The surface that the binder covers is a patchwork of strands and loops, with a small contribution from helices, where hydrophobic and aromatic side chains lie among many acidic ones. It belongs to a Type I restriction enzyme R protein N-terminal domain-containing protein from Nodularia spumigena.

The target sequence, which may be one domain of that protein: MEAIKLPIRHNEVDIIATDKHGEIILIVEAKAQKLQTKSSAISQLKSYLNTLEANSAFAMLADLQEIGIFKVNDENEFKKILSLKTVDVLKYYDAEFPVKKIFDLYFITLLEAWLRDLAYHWKSVKPPASEELATIGLLDMIKEGDTYSQNDYDK

The starting binder, a 120-residue nanobody: QVQLQESGGGLVQAGGSLRLSCAASGSTSSIKAMGWYRQAPGKEREFVAGILRIGFTFYADSVKGRFTISRDNDTVYLQMNSLKPEDTAVYYCAAGKGYNLRRGGAVDYWGQGTQVTVSS

Computed backbone of the complex, before any changes:
């Protein structure tokens, strides 16, 4: 019998999405604020992909202004490949999003609602940014997959 | 090969608590998710709770707020509080090489099961 030593660290990834085969396709860090600088958060996302052994997956850094999507390219560079306006996505799931105070847990909930709509169409035939996500190759991977977050583990 | 051994089942009155354990042995480095399914008499086996290797936990709606899954190395625990007669079932430890443990067809390894009986 071999004992496996698993990482005992606080998970700094807010959301993980998997494809229908259980492979990680997207990790998400969400900040309910308007980030002034993003370089530290972007570096941290790349490090999380390495830790998860998921370097072929997409990474998302979402703040109250921008949803940025990143991927390691063929030259092993971690690049932003898509930028979406957060309000244009999340107002679909809460019409008051642009005018109310948003806290981290609720921001994660809204992002999960969007990702699950992309996967299962629980609200929309064509959820926000579907064409953009299809173009970068993420939409087809999300379909029929699963979304996980730390929001719900204690409830 | 991975082997899963459950323990902690038994008889308890409604409103009571039980703690199930599942010890994994063998080639456990390939396991990315562990958790629990249950099967009541005459029903299909259903997902209860899971924990990913990275620490994320997830639950069936019917047990949220009452059950807590946790992990210590290769042993996974299910703390079951506020038990109801409808929780009566054989509970199976489950493990997967992928992260999609919610889907029974994606479970790679099953335990033998432990009976939980909740009397009214």
């Amino acid at each position: 019998m071999e004992a496996i030593k698993l990482p005992i660290r606080h998970n700094e990834v807010d959301i993980i999405a998997t494809d229908k085969h259980g492979e990680i396709i997207l990790i998400v860090e969400a900040k309910a604020q308007k980030l002034q600088t993003k370089s530290s958060a972007i570096s941290q996302l790349k490090s999380y992909l390495n830790t998860l052994e998921a370097n072929s997956a997409f990474a998302m850094l979402a703040d109250l202004q921008e949803i940025g999507i990143f991927k390691v390219n063929d030259e092993n560079e971690f690049k932003k490949i898509l930028s979406l306006k957060t309000v244009d996505v999340l107002k679909y799931y809460d019409a008051e999003f642009p005018v109310k105070k948003i806290f981290d847990l609720y921001f994660i909930t809204l992002l999960e609602a969007w990702l699950r709509d992309l996967a299962y169409h629980w609200k929309s035939v064509k959820p926000p940014a579907s064409e953009e996500l299809a173009t970068i190759g993420l939409l087809d991977m999300i379909k029929e997959g699963d979304t996980y977050s730390q929001n719900d583990y204690d409830k | 090969q991975v082997q899963l051994q459950e323990s902690g089942g038994g008889l308890v009155q409604a409103g009571g608590s039980l703690r199930l354990s599942c010890a994994a042995s063998g080639s456990t480095s390939s396991i990315k998710a562990m958790g629990w399914y249950r099967q009541a008499p005459g029903k299909e086996r259903e997902f209860v709770a899971g924990i990913l290797r990275i620490g994320f936990t997830f639950y069936a709606d019917s047990v949220k707020g009452r059950f807590t899954i946790s992990r210590d190395n290769d042993t996974v625990y299910l703390q079951m509080n506020s038990l109801k007669p409808e929780d009566t079932a054989v509970y199976y430890c489950a493990a997967g090489k992928g992260y999609n443990l919610r889907r029974g067809g994606a479970v790679d390894y099953w335990g033998q099961g432990t009976q939980v009986t909740v009397s009214s």

Every structure and outcome here is a computer prediction, untested by experiment. Residues are numbered sequentially along each chain, without an antibody numbering scheme. Each mutant is built from and compared with the reference, meaning the best design so far. The starting nanobody, which has no reliably predicted position on the target, is the first reference.

Q: What happens when the binder's CDR2 loop takes two changes, Ile54 to Met and Phe58 to Val?

A: The modelled interface deteriorates. A branched side chain becomes flexible and an aromatic ring is removed, but neither design docks convincingly, so contacts cannot explain the result. Both changes are dropped.

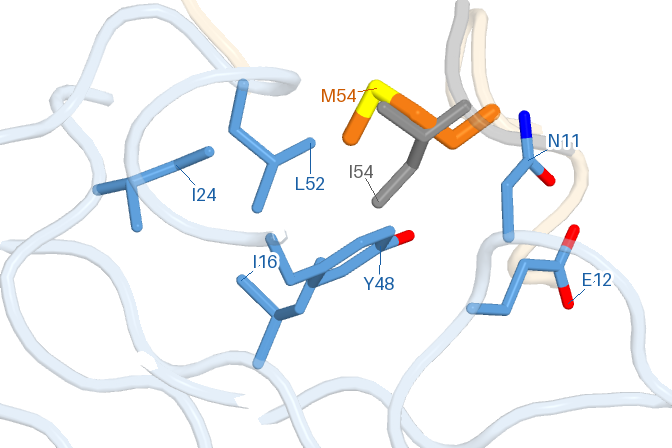
Ile54 to Met, with the old side chain in gray, the new one in orange, and target residues including Ile16, Ile24 and Leu52 in blue. Here and below, any dashes link polar atoms that lie close in one sampled model; the description keeps to bonds found in a majority of the models.

Q: What if Phe58 to Val is paired with Asn100 to Arg, in CDR3?

A: Predicted binding is about the same. Arginine adds length and positive charge, yet the binder still has no settled position. The separate effects of the two changes are unknown, and the starting design remains the reference.

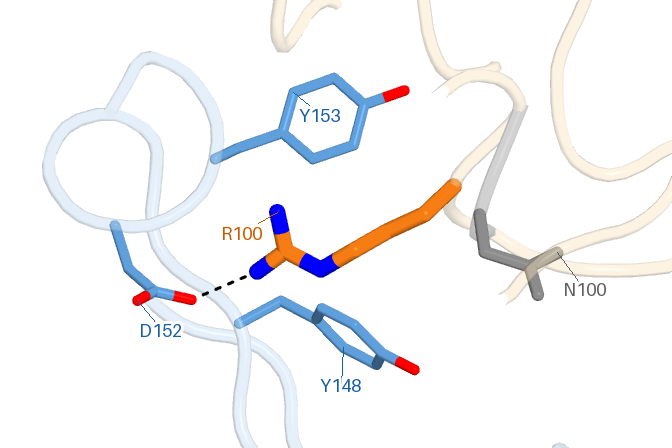
Asn100 to Arg near target Tyr148, Asp152 and Tyr153, with the old binder laid onto the new pose.

Q: How does the binder respond to Ser29 to Gly and Lys32 to Val, both in CDR1?

A: The modelled interaction gets weaker. Glycine loosens the backbone and valine removes a charge, but with no trustworthy placement before or after, the cause stays open. Neither change is kept.

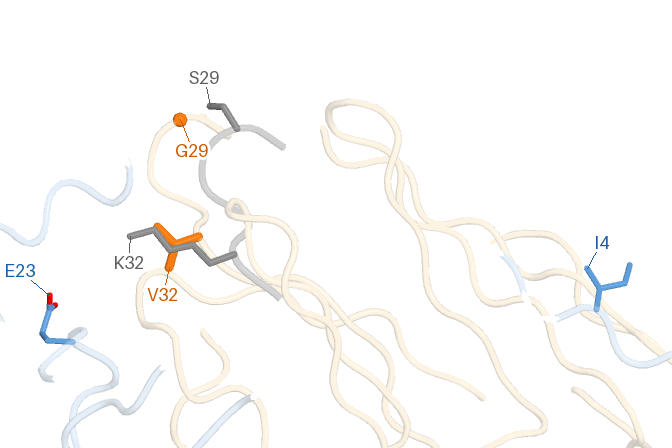
Ser29 to Gly and Lys32 to Val, with target Ile4 and Glu23.

Q: What does Gly98 to Arg, in CDR3, do?

A: Predicted binding is much stronger, and this mutant becomes the reference. The binder now takes up a definite position, with Arg98 resting against Gly22 in a target loop. That contact seems modest for so large a gain, so replacing a flexible glycine may also help CDR3 hold a shape that fits.

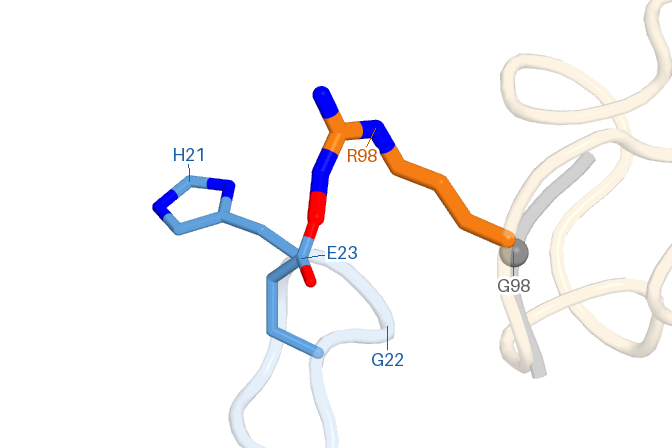
Gly98 to Arg beside target His21, Gly22 and Glu23.

Q: What comes of Gly55 to Ser, in CDR2?

A: The modelled interface deteriorates. Gly55 has no lasting contact, and serine only grazes target Arg9 and Asn11, while binder Arg103 stops leaning on target Lys20. The loop may need glycine's small size or backbone freedom here, and Gly55 stays.

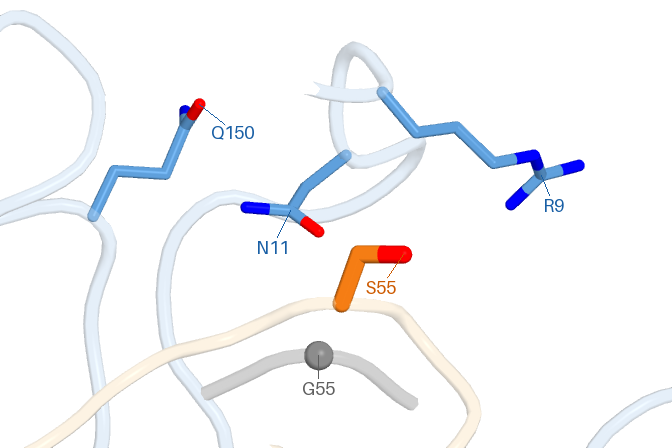
Gly55 to Ser, with target Arg9, Asn11 and Gln150.

Q: And its neighbor, Phe56 to Leu?

A: The modelled interaction gets much weaker. Phe56 lies against the target's strand residues Asp14, Ile16, Tyr148 and Ser149, whereas the leucine mutant cannot be placed reliably. Leucine is also hydrophobic, so this patch probably needs the breadth and flatness of the ring. Phe56 is retained.

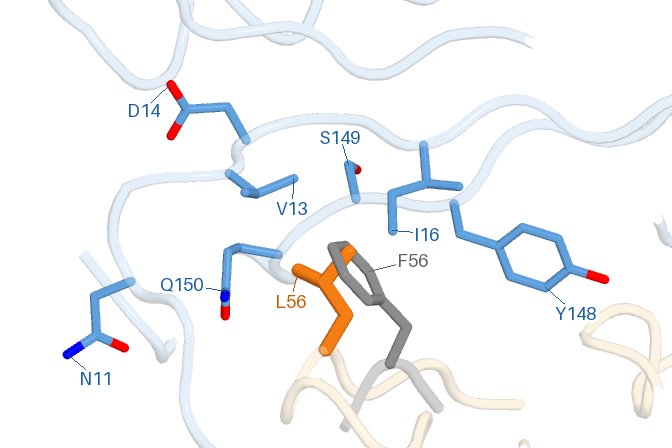
Phe56 to Leu among target residues including Asp14, Ile16, Tyr148 and Ser149.

Q: What if Phe56 to Leu comes with Arg103 to Lys, in CDR3?

A: Predicted binding is again much weaker, and the reference stands. There, Arg103 hydrogen-bonds to target Tyr120 and the backbones of Lys20 and Glu144, rests on Lys20, and forms a salt bridge with Asp146. The mutant has no dependable placement. Lysine keeps the charge with less capacity for hydrogen bonding, but Leu56 alone already unsettles the binder, so lysine's share is unknown.

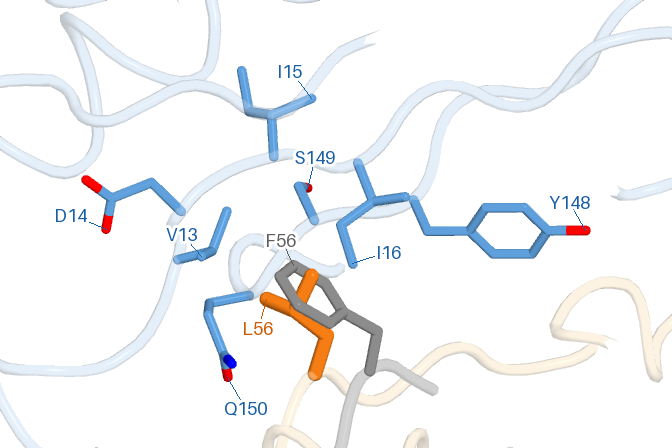
Phe56 to Leu in the double mutant, near target Asp14, Ile16, Tyr148 and Ser149.

Q: How does Arg103 to Val fare on its own?

A: The modelled interaction gets weaker, so Arg103 stays. Short, nonpolar valine cannot reproduce arginine's hydrogen bonds or salt bridge, and it makes no persistent contact. The binder shifts and its Arg102 pairs with target Asp146 instead, suggesting that this acidic spot favors a positive partner.

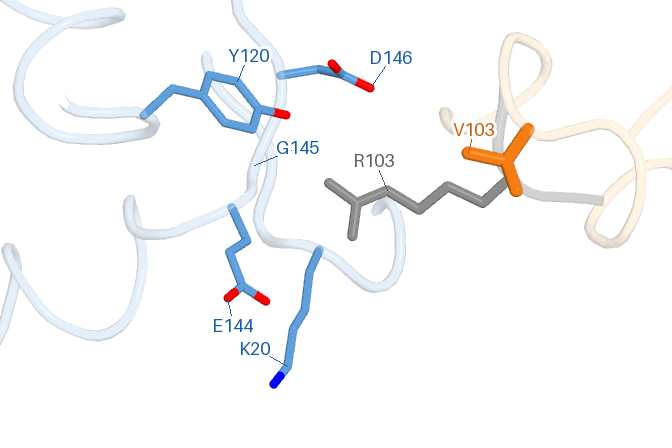
Arg103 to Val, with target Lys20, Tyr120, Glu144 and Asp146.

Q: What is the effect of Arg53 to Ser, in CDR2?

A: The modelled interface improves, and Ser53 joins Arg98 in the reference. Arg53 has no stable partner on the target, while serine just brushes target Pro7 and the binder moves. So light a touch hardly explains the gain. Removing a bulky, unpaired charge may let the binder settle better.

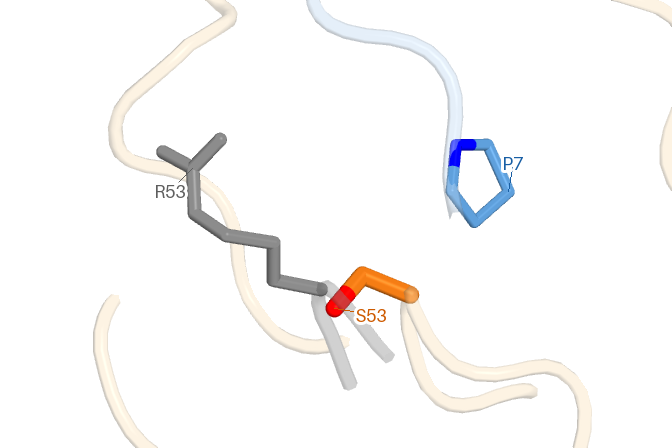
Arg53 to Ser near target Pro7.

Q: What about Leu101 to Val, in CDR3?

A: Predicted binding is weaker, and Leu101 is kept. Neither side chain consistently touches the target, but binder Arg103 loses its packing against target Lys20. Leucine may therefore act indirectly, by supporting the shape of the loop.

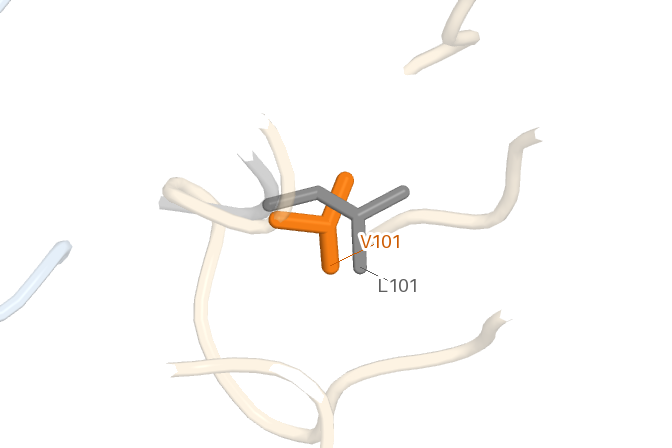
Leu101 to Val, with no target residue close enough to be drawn.

Q: What follows from Thr28 to Ile, in CDR1, together with Arg98 to Gly?

A: The modelled interface deteriorates. Thr28 rests against target Ile4, a contact that isoleucine does not maintain, and Gly98 only skims target Gly22, where arginine packs. The earlier gain from Arg98 makes its removal a likely contributor, though this mutant cannot separate the two changes. Both are discarded.

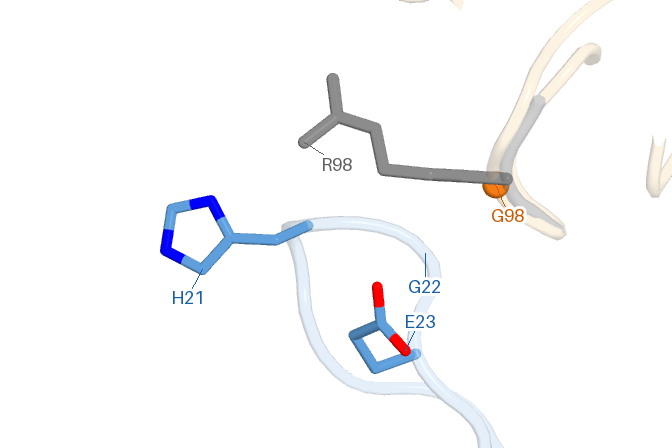
Arg98 to Gly beside target His21, Gly22 and Glu23.

Q: What does Tyr99 to Phe, which removes a hydroxyl group from CDR3, do?

A: The modelled interaction gets weaker, and Tyr99 remains. Both residues pack against target Ile24 and use their backbone to hydrogen-bond with target Tyr148 and the backbone of Gly22. Binder Phe56 even gains a contact with target Ile15. The hydroxyl appears useful, but the contacts do not show why.

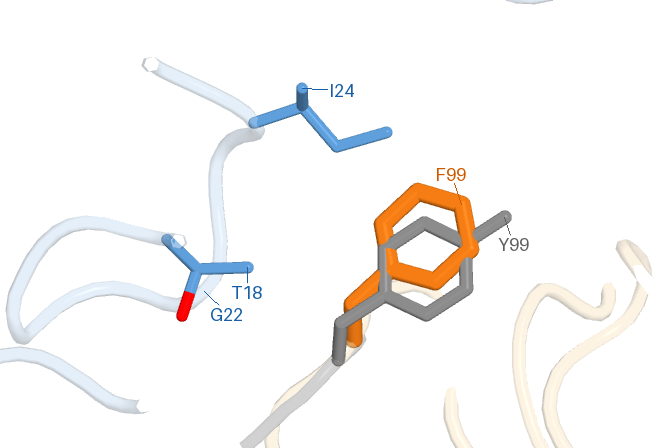
Tyr99 to Phe, with target Thr18, Gly22 and Ile24.

Q: How do Tyr59 to Arg, in CDR2, and Asn100 to Arg, in CDR3, fare together?

A: Predicted binding is stronger, and both changes enter the reference. Tyr59 simply lies against target Asp154, whereas Arg59 forms a salt bridge with it and hydrogen-bonds through its own backbone to target Asp152. Asn100 touches target Gly22, whereas Arg100 packs against Lys20 and Asp146, forms a salt bridge with Asp146, and hydrogen-bonds to the backbones of Lys20 and Glu144.

Binder Arg103 gives up those same backbone bonds and its packing on Lys20, so Arg100 partly takes over its role. Both new arginines plausibly suit the acidic surface, but neither can be credited alone. Arg100 brings no net gain alongside Val58 in the starting design, so its setting probably matters.

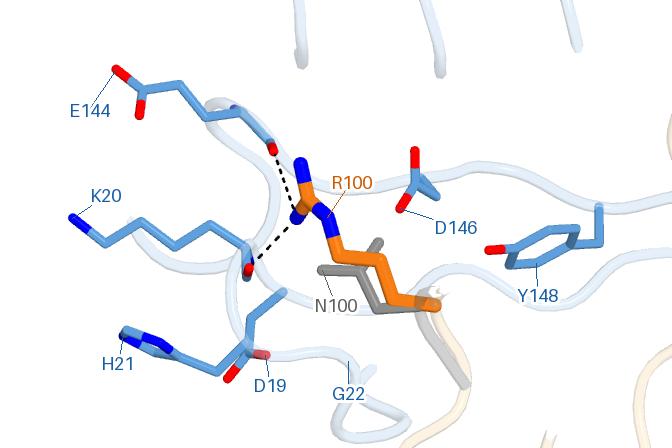
Asn100 to Arg among target residues including Lys20, Gly22, Glu144 and Asp146.

Q: What happens with Phe58 to Asn and Arg59 to Tyr, side by side in CDR2?

A: The modelled interface deteriorates sharply, leaving the reference unchanged. Asn58 still touches target Tyr148, as Phe58 does, but both positions lose their backbone hydrogen bonds to target Asp152. Tyr59 hydrogen-bonds to target Asn151 in place of the salt bridge with Asp154.

The binder shifts, bringing its Ser29 against target Glu2 and its Thr57 into hydrogen bonds with the backbone of target Ser149. Meanwhile Tyr99 loses its bond to target Tyr148, and Arg100 parts from target Asp146. The disruption thus reaches CDR3, although either change, or both, could be responsible.

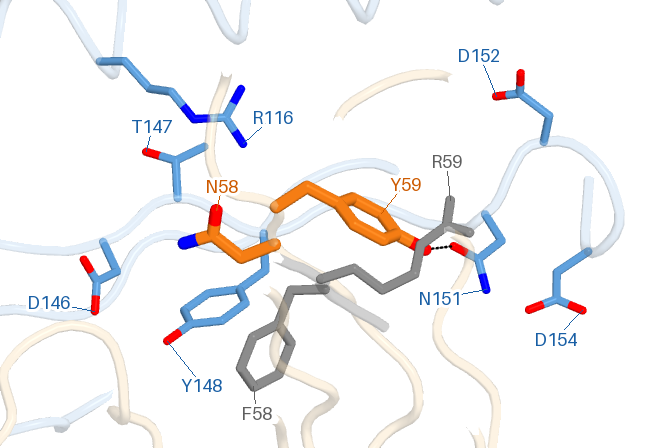
Phe58 to Asn and Arg59 to Tyr, near target Tyr148, Asn151, Asp152 and Asp154.

Q: What do Ile54 to Ser and Gly55 to Pro do in the same loop?

A: Predicted binding is much weaker, and neither change is kept. In the reference, Ile54 nestles against target Ile16 and Leu52, and Gly55 grazes target His10. The mutant has no clear position. Serine gives up hydrophobic surface and proline constrains the backbone, and either could spoil the fit.

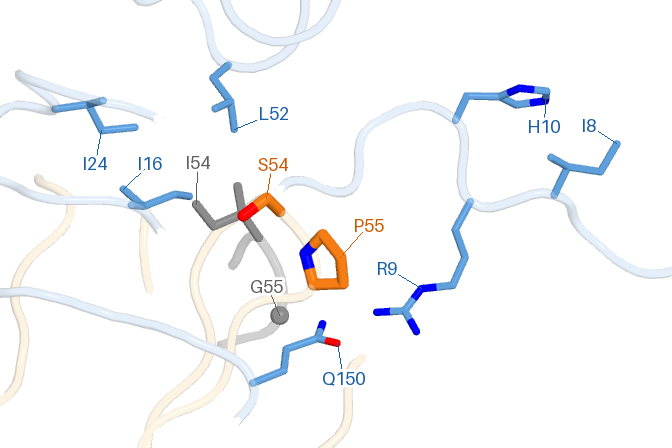
Ile54 to Ser and Gly55 to Pro, near target His10, Ile16, Ile24 and Leu52.

The best design overall carries Arg53 to Ser, Tyr59 to Arg, Gly98 to Arg and Asn100 to Arg. Its predicted binding is much stronger than that of the start, and its interface is modelled with confidence.

Its sequence: QVQLQESGGGLVQAGGSLRLSCAASGSTSSIKAMGWYRQAPGKEREFVAGILSIGFTFRADSVKGRFTISRDNDTVYLQMNSLKPEDTAVYYCAAGKRYRLRRGGAVDYWGQGTQVTVSS

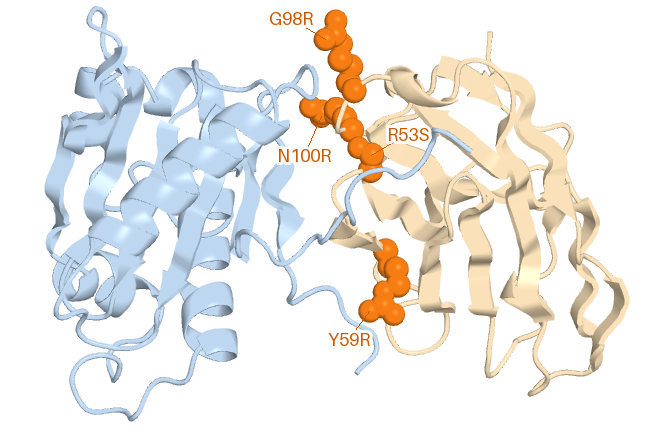
The whole final complex, with the target in pale blue, the binder in pale orange, and the side chains that differ from the start as orange spheres.

The predictions favor a binder that meets the target's strands with hydrophobic CDR2 side chains. Binder Phe56, the clearest case for an aromatic ring, covers target Val13, Asp14, Ile16, Tyr148 and Ser149. Binder Ile54 meets target Ile16 and Leu52, while the binder's own Leu52 and Phe58 lie against target Tyr148. In CDR3, tyrosine is preferred to phenylalanine at position 99, over target Ile24.

Around this core, the predictions favor arginines that reach acidic partners: in the final model, Arg59 pairs with target Asp154, Arg98 with Glu23, and Arg100 with Asp146. The binder's backbone adds hydrogen bonds, from positions 58 and 59 to target Asp152, from framework Gly65 to Asp154, and from Tyr99 to Gly22 and Tyr148. At position 53, where arginine has no partner, a small serine does better. The modelled results argue against replacing the Phe56 ring with leucine, giving Gly55 a side chain, returning position 98 to glycine, shortening Leu101, or removing an arginine that engages target Asp146.